Target, an Alba-like domain-containing DNA/RNA-binding protein from Blepharisma stoltei: MESEDNTIKVSAKSNPGSYIFEGKEKLKSKGSVAFHAIGGSIVNAVRASERLIDLGYATLTKFETSCIDEKDFNGQPRKVYKVVLQLARTPDFDSIYDEFEKKRATKN

Starting nanobody: QVQLVESGGGVVQAGGSLRLSCAASGSVSSIFVAAWYRQAPGNVRRLVAAIPIGDNKINYEDSVRGRFTISRDNAENTVSLQMNSLKPEDTAIYYCNVYLKGDDDDDDNSSWGQGTQVTVSS

Co-folded model of the target and the binder:
Amino acid sequence: MESEDNTIKVSAKSNPGSYIFEGKEKLKSKGSVAFHAIGGSIVNAVRASERLIDLGYATLTKFETSCIDEKDFNGQPRKVYKVVLQLARTPDFDSIYDEFEKKRATKN
Amino acid sequence: QVQLVESGGGVVQAGGSLRLSCAASGSVSSIFVAAWYRQAPGNVRRLVAAIPIGDNKINYEDSVRGRFTISRDNAENTVSLQMNSLKPEDTAIYYCNVYLKGDDDDDDNSSWGQGTQVTVSS
């Protein structure tokens, strides 16, 4: 049956383009994608989400915030803030996706 | 700028296996996704498998999931595609592709190899 695996855990260290790519592929295969990000990685999650929306692949369906209790390097308690950005595929997704891939293939 | 050289294509009987290899050279530090695409006669080039550099998940086209495995060797700057249980519909020119970091978070900055023919006879 349908998998729940529409989640992408966003890292501050990875290139934002990787999350745009992975998000687009998740939208294609699952119809939706959820970016989960904490602390410094939140900017990358917002950038990936906004790019996918701007290109016409998706609409934002959920934006959640939460607070997580963690421990810092010294074992001391600290609060870390988390976001979840959920996107859903637009009706035009397939045509936009296919046209983009056709253009890329002819650039050789 | 990145140059890609594919190898490992050929003719194989249905049910057989092939391993494709793609060697990258040049500005390889700019690569953030490596992928294999294929193009059958009369069709558009379509994604087969992609492996991001970093913690992102590997992506497979549904028709190859469980049969093909993409892997990379960072020390050798190579990406490979192990193709098992090959079917006649897998016949295509297989292209290595890498996405390259650009000024914007744009996913259209990429480089292609010349392609390697895979032919699966029934």

The site was largely helical. The target's N15 to E25 formed a central stretch around F21, with R47 and R51 on another helix and F100 to N108 at the chain's end. The nanobody met it with all three CDRs and part of its framework. Numbering is sequential along each chain, not an antibody scheme, and edited positions are always the binder's. All structures and binding outcomes here are computed predictions, not measurements.

## Design 1: CDR1, CDR2 and CDR3

The edits were F to Y at position 32, N to E at 56 and N to D at 97. F32 lay against target N15, G17 and S18, while N56 and N97 hydrogen-bonded to target E22 and R104, respectively. Together they were predicted to diminish binding sharply. No reliable pose emerged; E56 may have repelled target E22, but no edit was isolated.

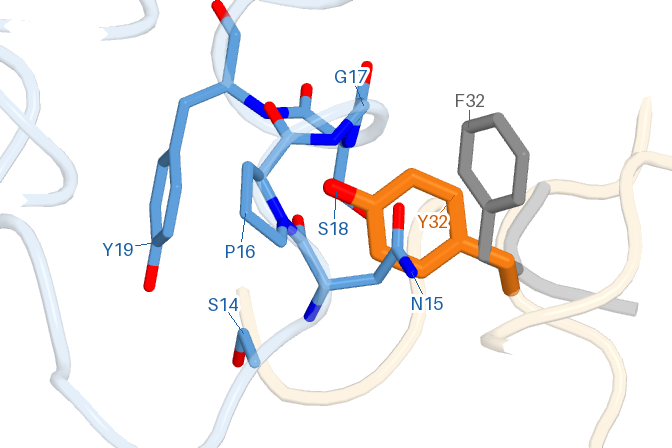
F to Y at position 32 near target N15, G17 and S18, overlaid on the parent's pose, with the old side chain gray, the new orange and the target blue. Only one of the repeated predictions is pictured each time, with dashes for its possible hydrogen bonds; the text follows the consensus of the predictions, so the two can differ.

## Design 2: positions 32 and 110

F to V at position 32 shrank the side chain on target N15, G17 and S18, and S to G at 110 removed a hydroxyl bonded to target R104. Predicted binding fell steeply. The model could not place the binder confidently, and either loss could have mattered.

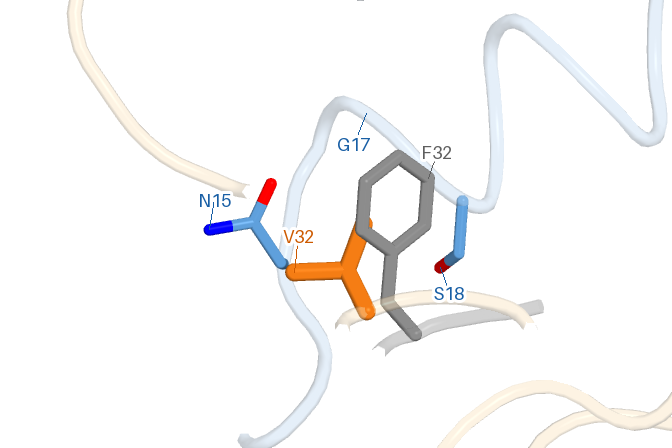
F to V at position 32, with target N15, G17 and S18.

## Design 3: positions 55 and 59

This design changed D to E at position 55, which grazed target S14, and N to E at 59, which rested on target E25. It was predicted to diminish binding greatly. The pose was uncertain, perhaps because E59 brought negative charge to an acidic patch.

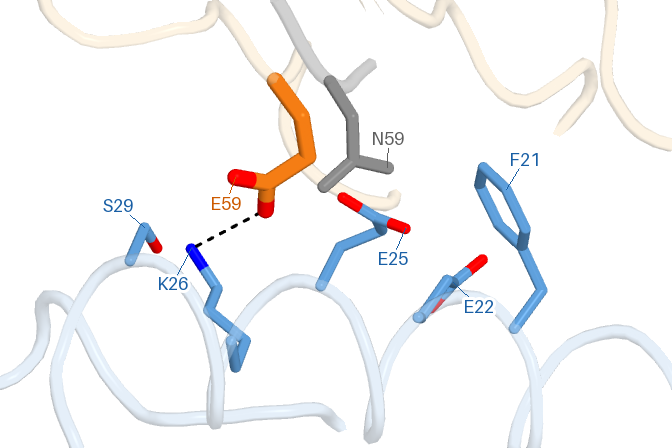
N to E at position 59, with target E22, E25 and K26.

## Design 4: positions 101 and 106

K to V at position 101 replaced a contact with target N15, and D to H at 106 replaced the salt-bridge partner of target R51. A large drop in binding was predicted. Without a dependable pose, the lost charge pair was only a suspect.

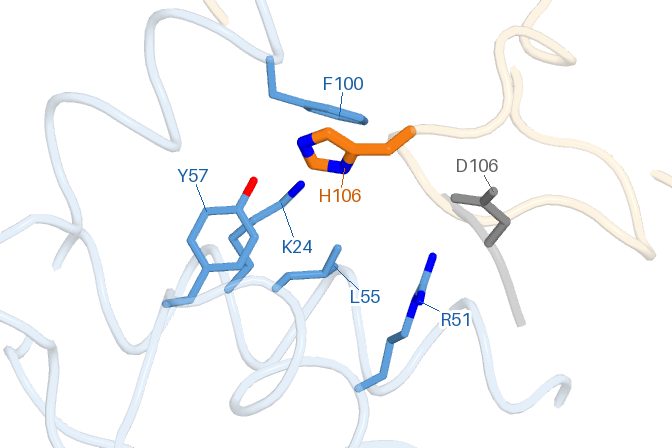
D to H at position 106, overlaid on the parent's pose near target R51 and L55.

## Design 5: position 33

V to I at position 33 enlarged a CDR1 side chain touching target F21. This was predicted to boost binding, and the design became the parent sequence. I33 still met that ring, and its extra carbon probably improved the fit, although binder K101 and D108 lost contacts.

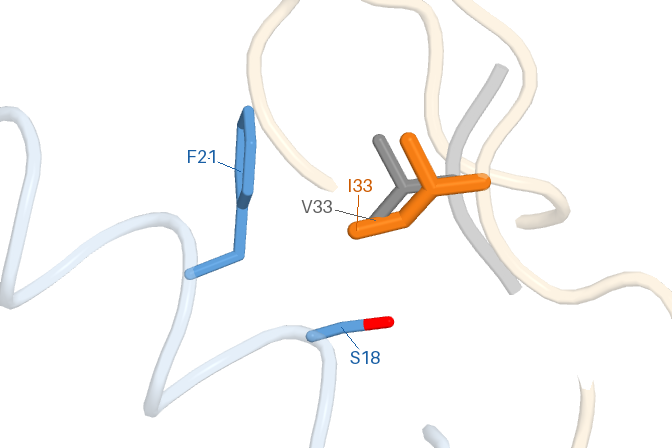
V to I at position 33, with target S18 and F21.

## Design 6: positions 56, 57 and 59

The edits were N to Y at position 56, K to Y at 57 and N to R at 59. N56 hydrogen-bonded to target S14 and E22, K57's backbone bonded to E22, and N59 touched target E25. The combination was predicted to diminish binding severely. No trustworthy pose formed; the bulkier residues may have crowded this polar edge.

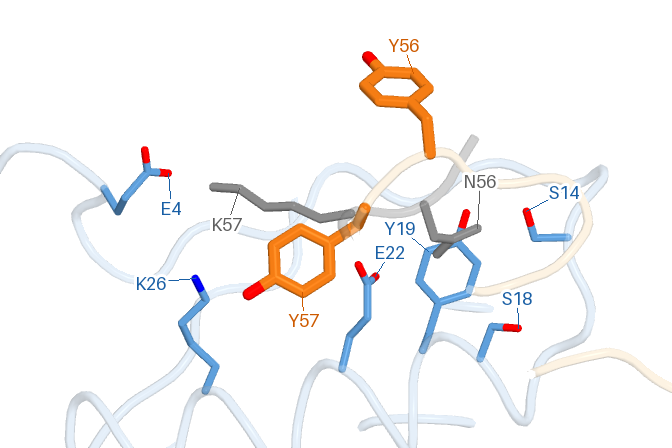
N to Y at position 56 and K to Y at 57, overlaid on the parent's pose near target S14, Y19 and E22.

## Design 7: position 56

N to Y at position 56 came alone, replacing the amide that bonded to target S14 and E22 and lay against Y19. Predicted binding again dropped sharply. Y56 made no lasting target contact, suggesting that a large ring could not stand in for the small polar group.

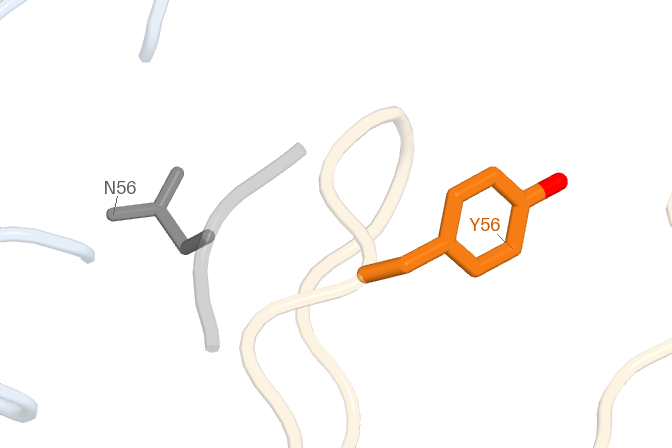
N to Y at position 56, with the old binder overlaid on the new pose and no target residue near enough to draw.

## Design 8: positions 32, 101 and 105

F to Y at position 32 joined K to F at 101 and D to N at 105. F32 covered target N15, G17 and S18, K101 brushed N15, and D105 paired with target R47. The set was predicted to diminish binding heavily. The pose was unresolved, so the cost could not be assigned to one edit.

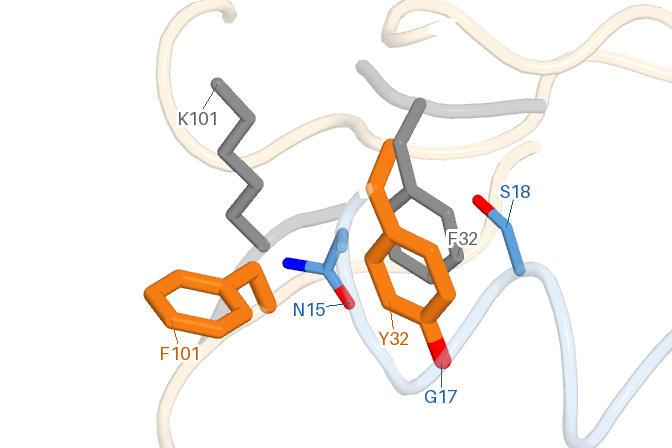
F to Y at position 32 and K to F at 101, with target N15, G17 and S18.

## Design 9: positions 58 and 101

I to L at position 58 altered a residue without stable target contact, and K to S at 101 shortened one skimming target N15. Binding was predicted to diminish markedly. S101 still skimmed N15, but binder N56 lost its bond to target E22 and V44 left target K102. Contacts at the edited positions did not explain this.

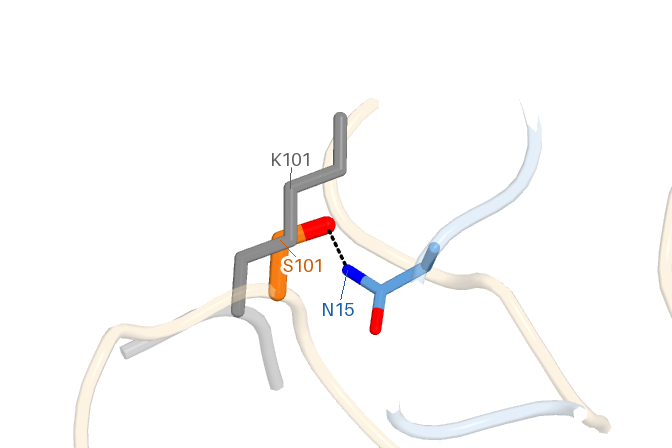
K to S at position 101, with target N15.

## Design 10: positions 52, 101 and 107

The edits were P to L at position 52, K to S at 101 and D to Y at 107. P52 had no persistent target contact, K101 grazed target N15, and D107 formed a salt bridge with target K24. The trio was predicted to boost binding and was carried forward. L52 reached target S18, F21 and E22, Y107 settled on target G17 and I20, and binder K57 gained a salt bridge to E22. Added nonpolar packing plausibly outweighed the lost bridge to K24.

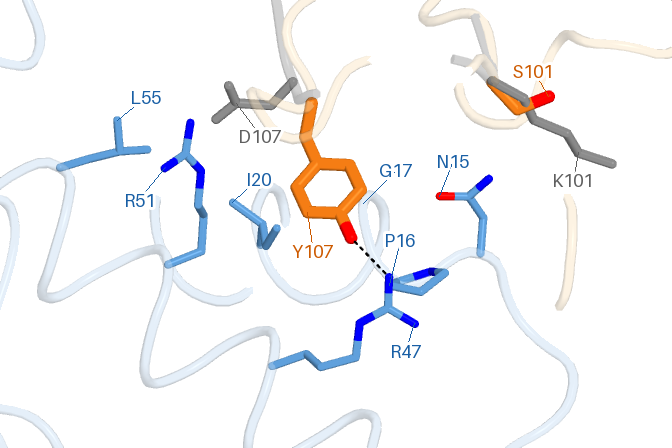
D to Y at position 107 and K to S at 101, with target N15, G17 and I20.

## Design 11: positions 32 and 107

F to Y at position 32, over target N15, G17 and S18, accompanied Y to W at 107, over target G17 and I20. A boost in binding was predicted, making this the parent sequence. Y32 kept the same partners, W107 spanned target I20, F21, K24 and F100, and binder D104 engaged target R47 and R51. The broader indole ring likely helped by bridging helices, though neither edit was tested alone.

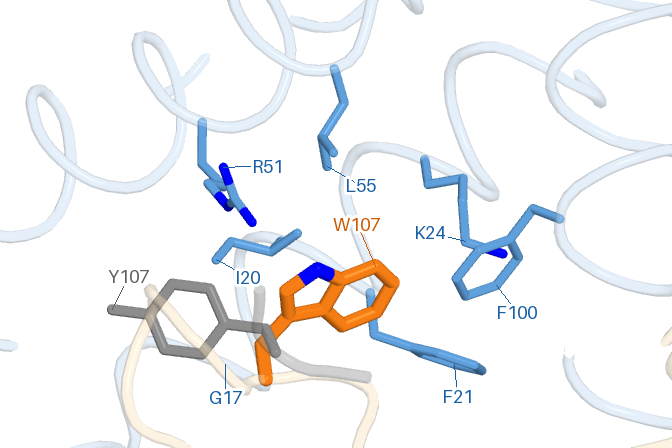
Y to W at position 107, with target I20, F21, K24 and F100.

## Design 12: positions 52, 101 and 108

This design changed L to K at position 52, S to W at 101 and D to S at 108. L52 contacted target S18, F21 and E22, S101 lightly met target N15, and D108 touched target F100. It was predicted to diminish binding. K52 bonded to target S14 and E22, W101 lay on N15 and S108 stayed on F100. However, K52 and W107 both lacked contact with target F21, which the polar gains may not have repaid.

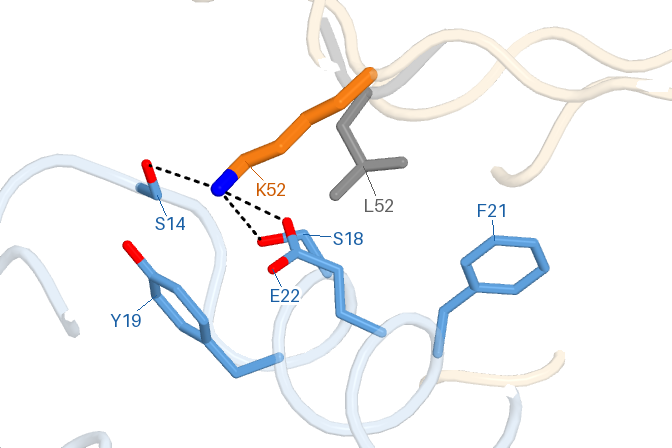
L to K at position 52, with target S14, S18, F21 and E22.

## Design 13: position 104

D to N at position 104 neutralized a residue with a salt bridge to target R47 and a backbone hydrogen bond to target R51. Predicted binding was essentially unchanged, and the parent sequence stayed. N104 held no stable contact, so those bonds apparently contributed little.

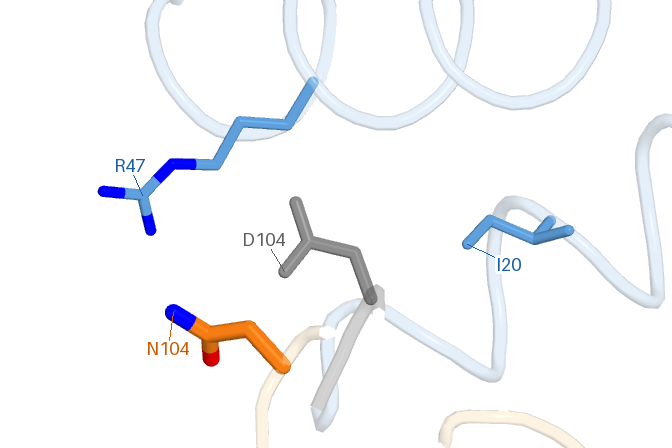
D to N at position 104, with target I20 and R47.

## Design 14: position 99

Y to D at position 99 removed a ring that lay against target F21 and R104 and hydrogen-bonded to the latter. The edit was predicted to diminish binding drastically. D99 formed a salt bridge with R104, but neither it nor binder W107 touched F21. Charge pairing seemed a poor substitute for aromatic packing.

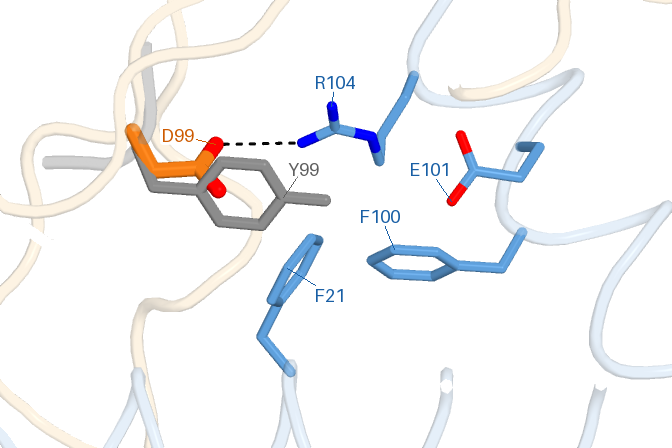
Y to D at position 99, with target F21 and R104.

## Design 15: positions 50, 102 and 104

The edits were A to M at position 50, G to S at 102 and D to Q at 104. A50 sat on target F21, G102 shared a backbone hydrogen bond with target G17, and D104 engaged target R47 and R51. Predicted binding diminished greatly. M50 only brushed target F21 and E25, S102 and Q104 lost contact, and binder L47 and L52 left F21. Since position 104 had tolerated an amide, crowding at 50 or 102 seemed likelier.

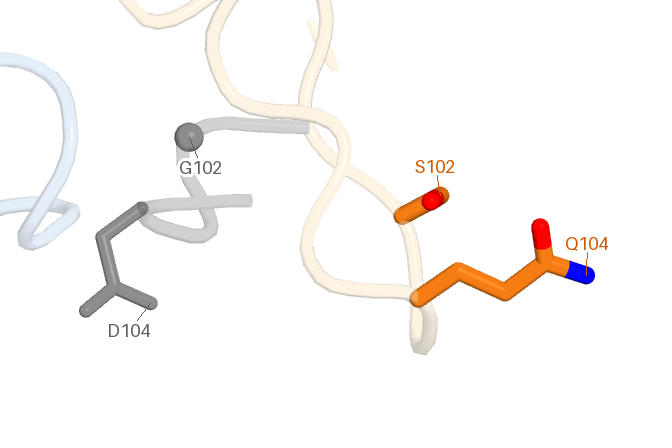
D to Q at position 104 and G to S at 102, with the old binder overlaid on the new pose and no target residue near enough to draw.

## Design 16: position 33

I to S at position 33 put a small polar residue where isoleucine met target F21. A steep loss of binding was predicted. No credible pose remained, consistent with a need for nonpolar bulk here.

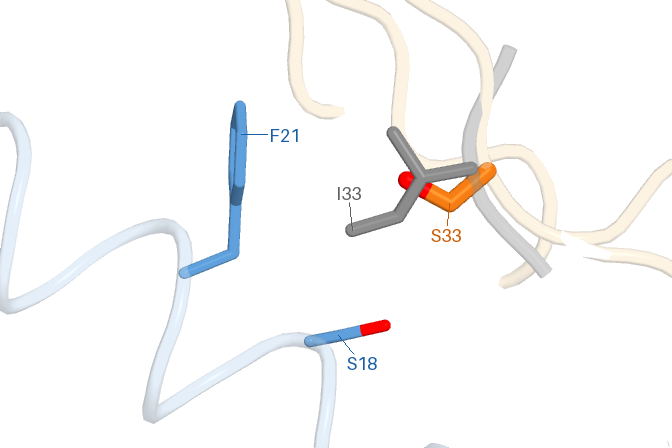
I to S at position 33, overlaid on the parent's pose near target S18 and F21.

## Design 17: position 33

I to T at position 33 kept a branched side chain at the target F21 contact. This too was predicted to diminish binding strongly. T33 still touched F21, but binder W107 lost target F21 and K24. Threonine is about valine's size, so polarity probably mattered as well as bulk.

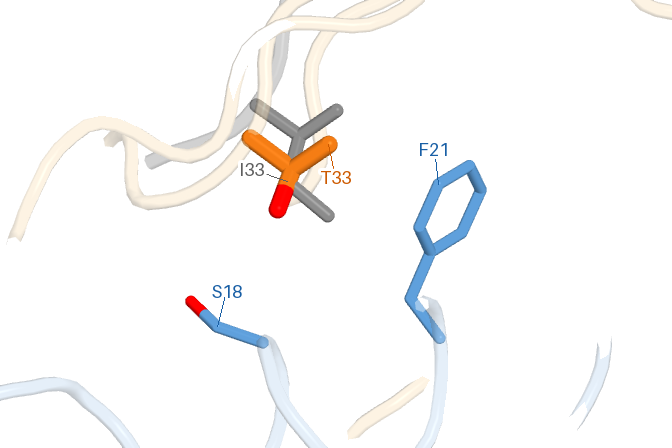
I to T at position 33, with target S18 and F21.

## Design 18: positions 99 and 108

Y to K at position 99 replaced the ring on target F21 and R104, and D to S at 108 altered a contact with target F100. The pair was predicted to diminish binding substantially. S108 made a backbone hydrogen bond with target K107. K99 still reached F21, but had lost the bond to R104 and sat near its positive charge, the likelier cause.

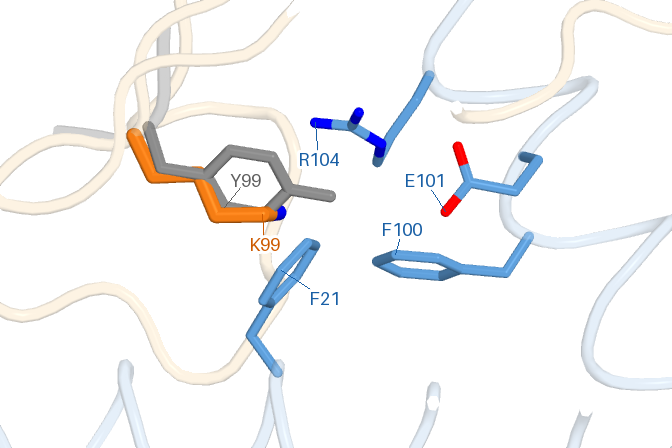
Y to K at position 99, with target F21 and R104.

## Design 19: position 111

S to V at position 111 changed a residue with no consistent target contact. Binding was predicted to stay about level, and the edit was not kept. V111 just grazed target N108, probably too peripheral to matter.

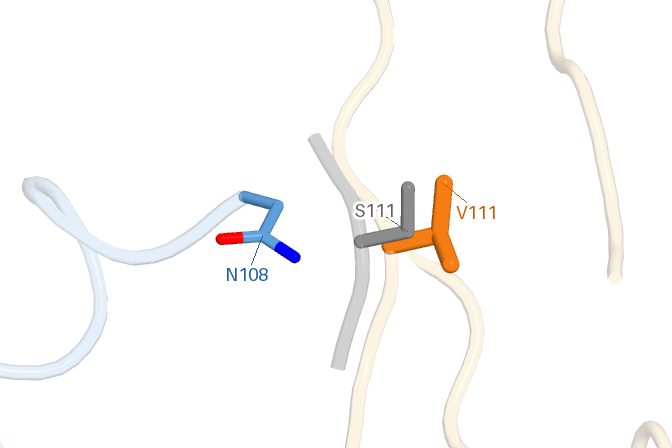
S to V at position 111, with target N108.

## The final design and the target's preferences

Design 11 was the best overall, with a confidently modelled interface and far stronger predicted binding than the start. It carried Y32, I33, L52, S101 and W107.

Final nanobody: QVQLVESGGGVVQAGGSLRLSCAASGSVSSIYIAAWYRQAPGNVRRLVAAILIGDNKINYEDSVRGRFTISRDNAENTVSLQMNSLKPEDTAIYYCNVYLSGDDDDWDNSSWGQGTQVTVSS

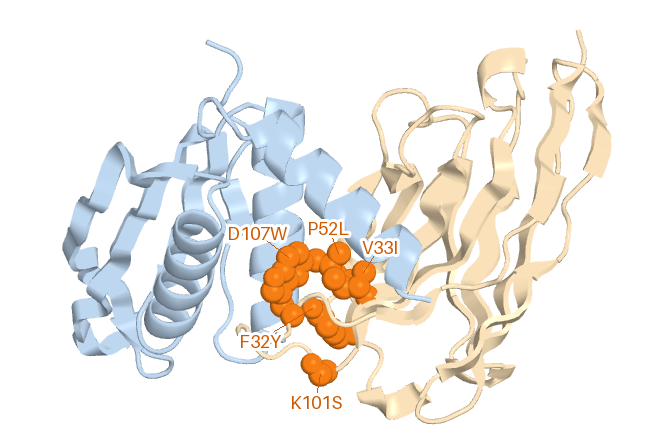
The final complex, with the target pale blue, the binder pale orange and side chains differing from the start as orange spheres.

The predictions favored surrounding target F21 with nonpolar and aromatic side chains: binder I33, L47, A50, L52, Y99 and W107. Single edits supported isoleucine at 33 and tyrosine at 99 most directly. Leucine at 52 and tryptophan at 107, which also reached target I20 and F100, were favored only within combinations.

Target R104 formed the other modelled anchor, hydrogen-bonded by binder Y37, N97, Y99, S110 and the W112 contact with its backbone. The better designs also kept an aromatic residue at 32 over target N15 to S18, and glycine at 102 beside target G17. Binder positions 104 and 111 each tolerated a modest change.

The predictions argued against polar residues at 33, charges at 99, tyrosine at 56 and, less certainly, new acids facing target E22 and E25. Above all, they disfavored trading packing on target F21 for a salt bridge.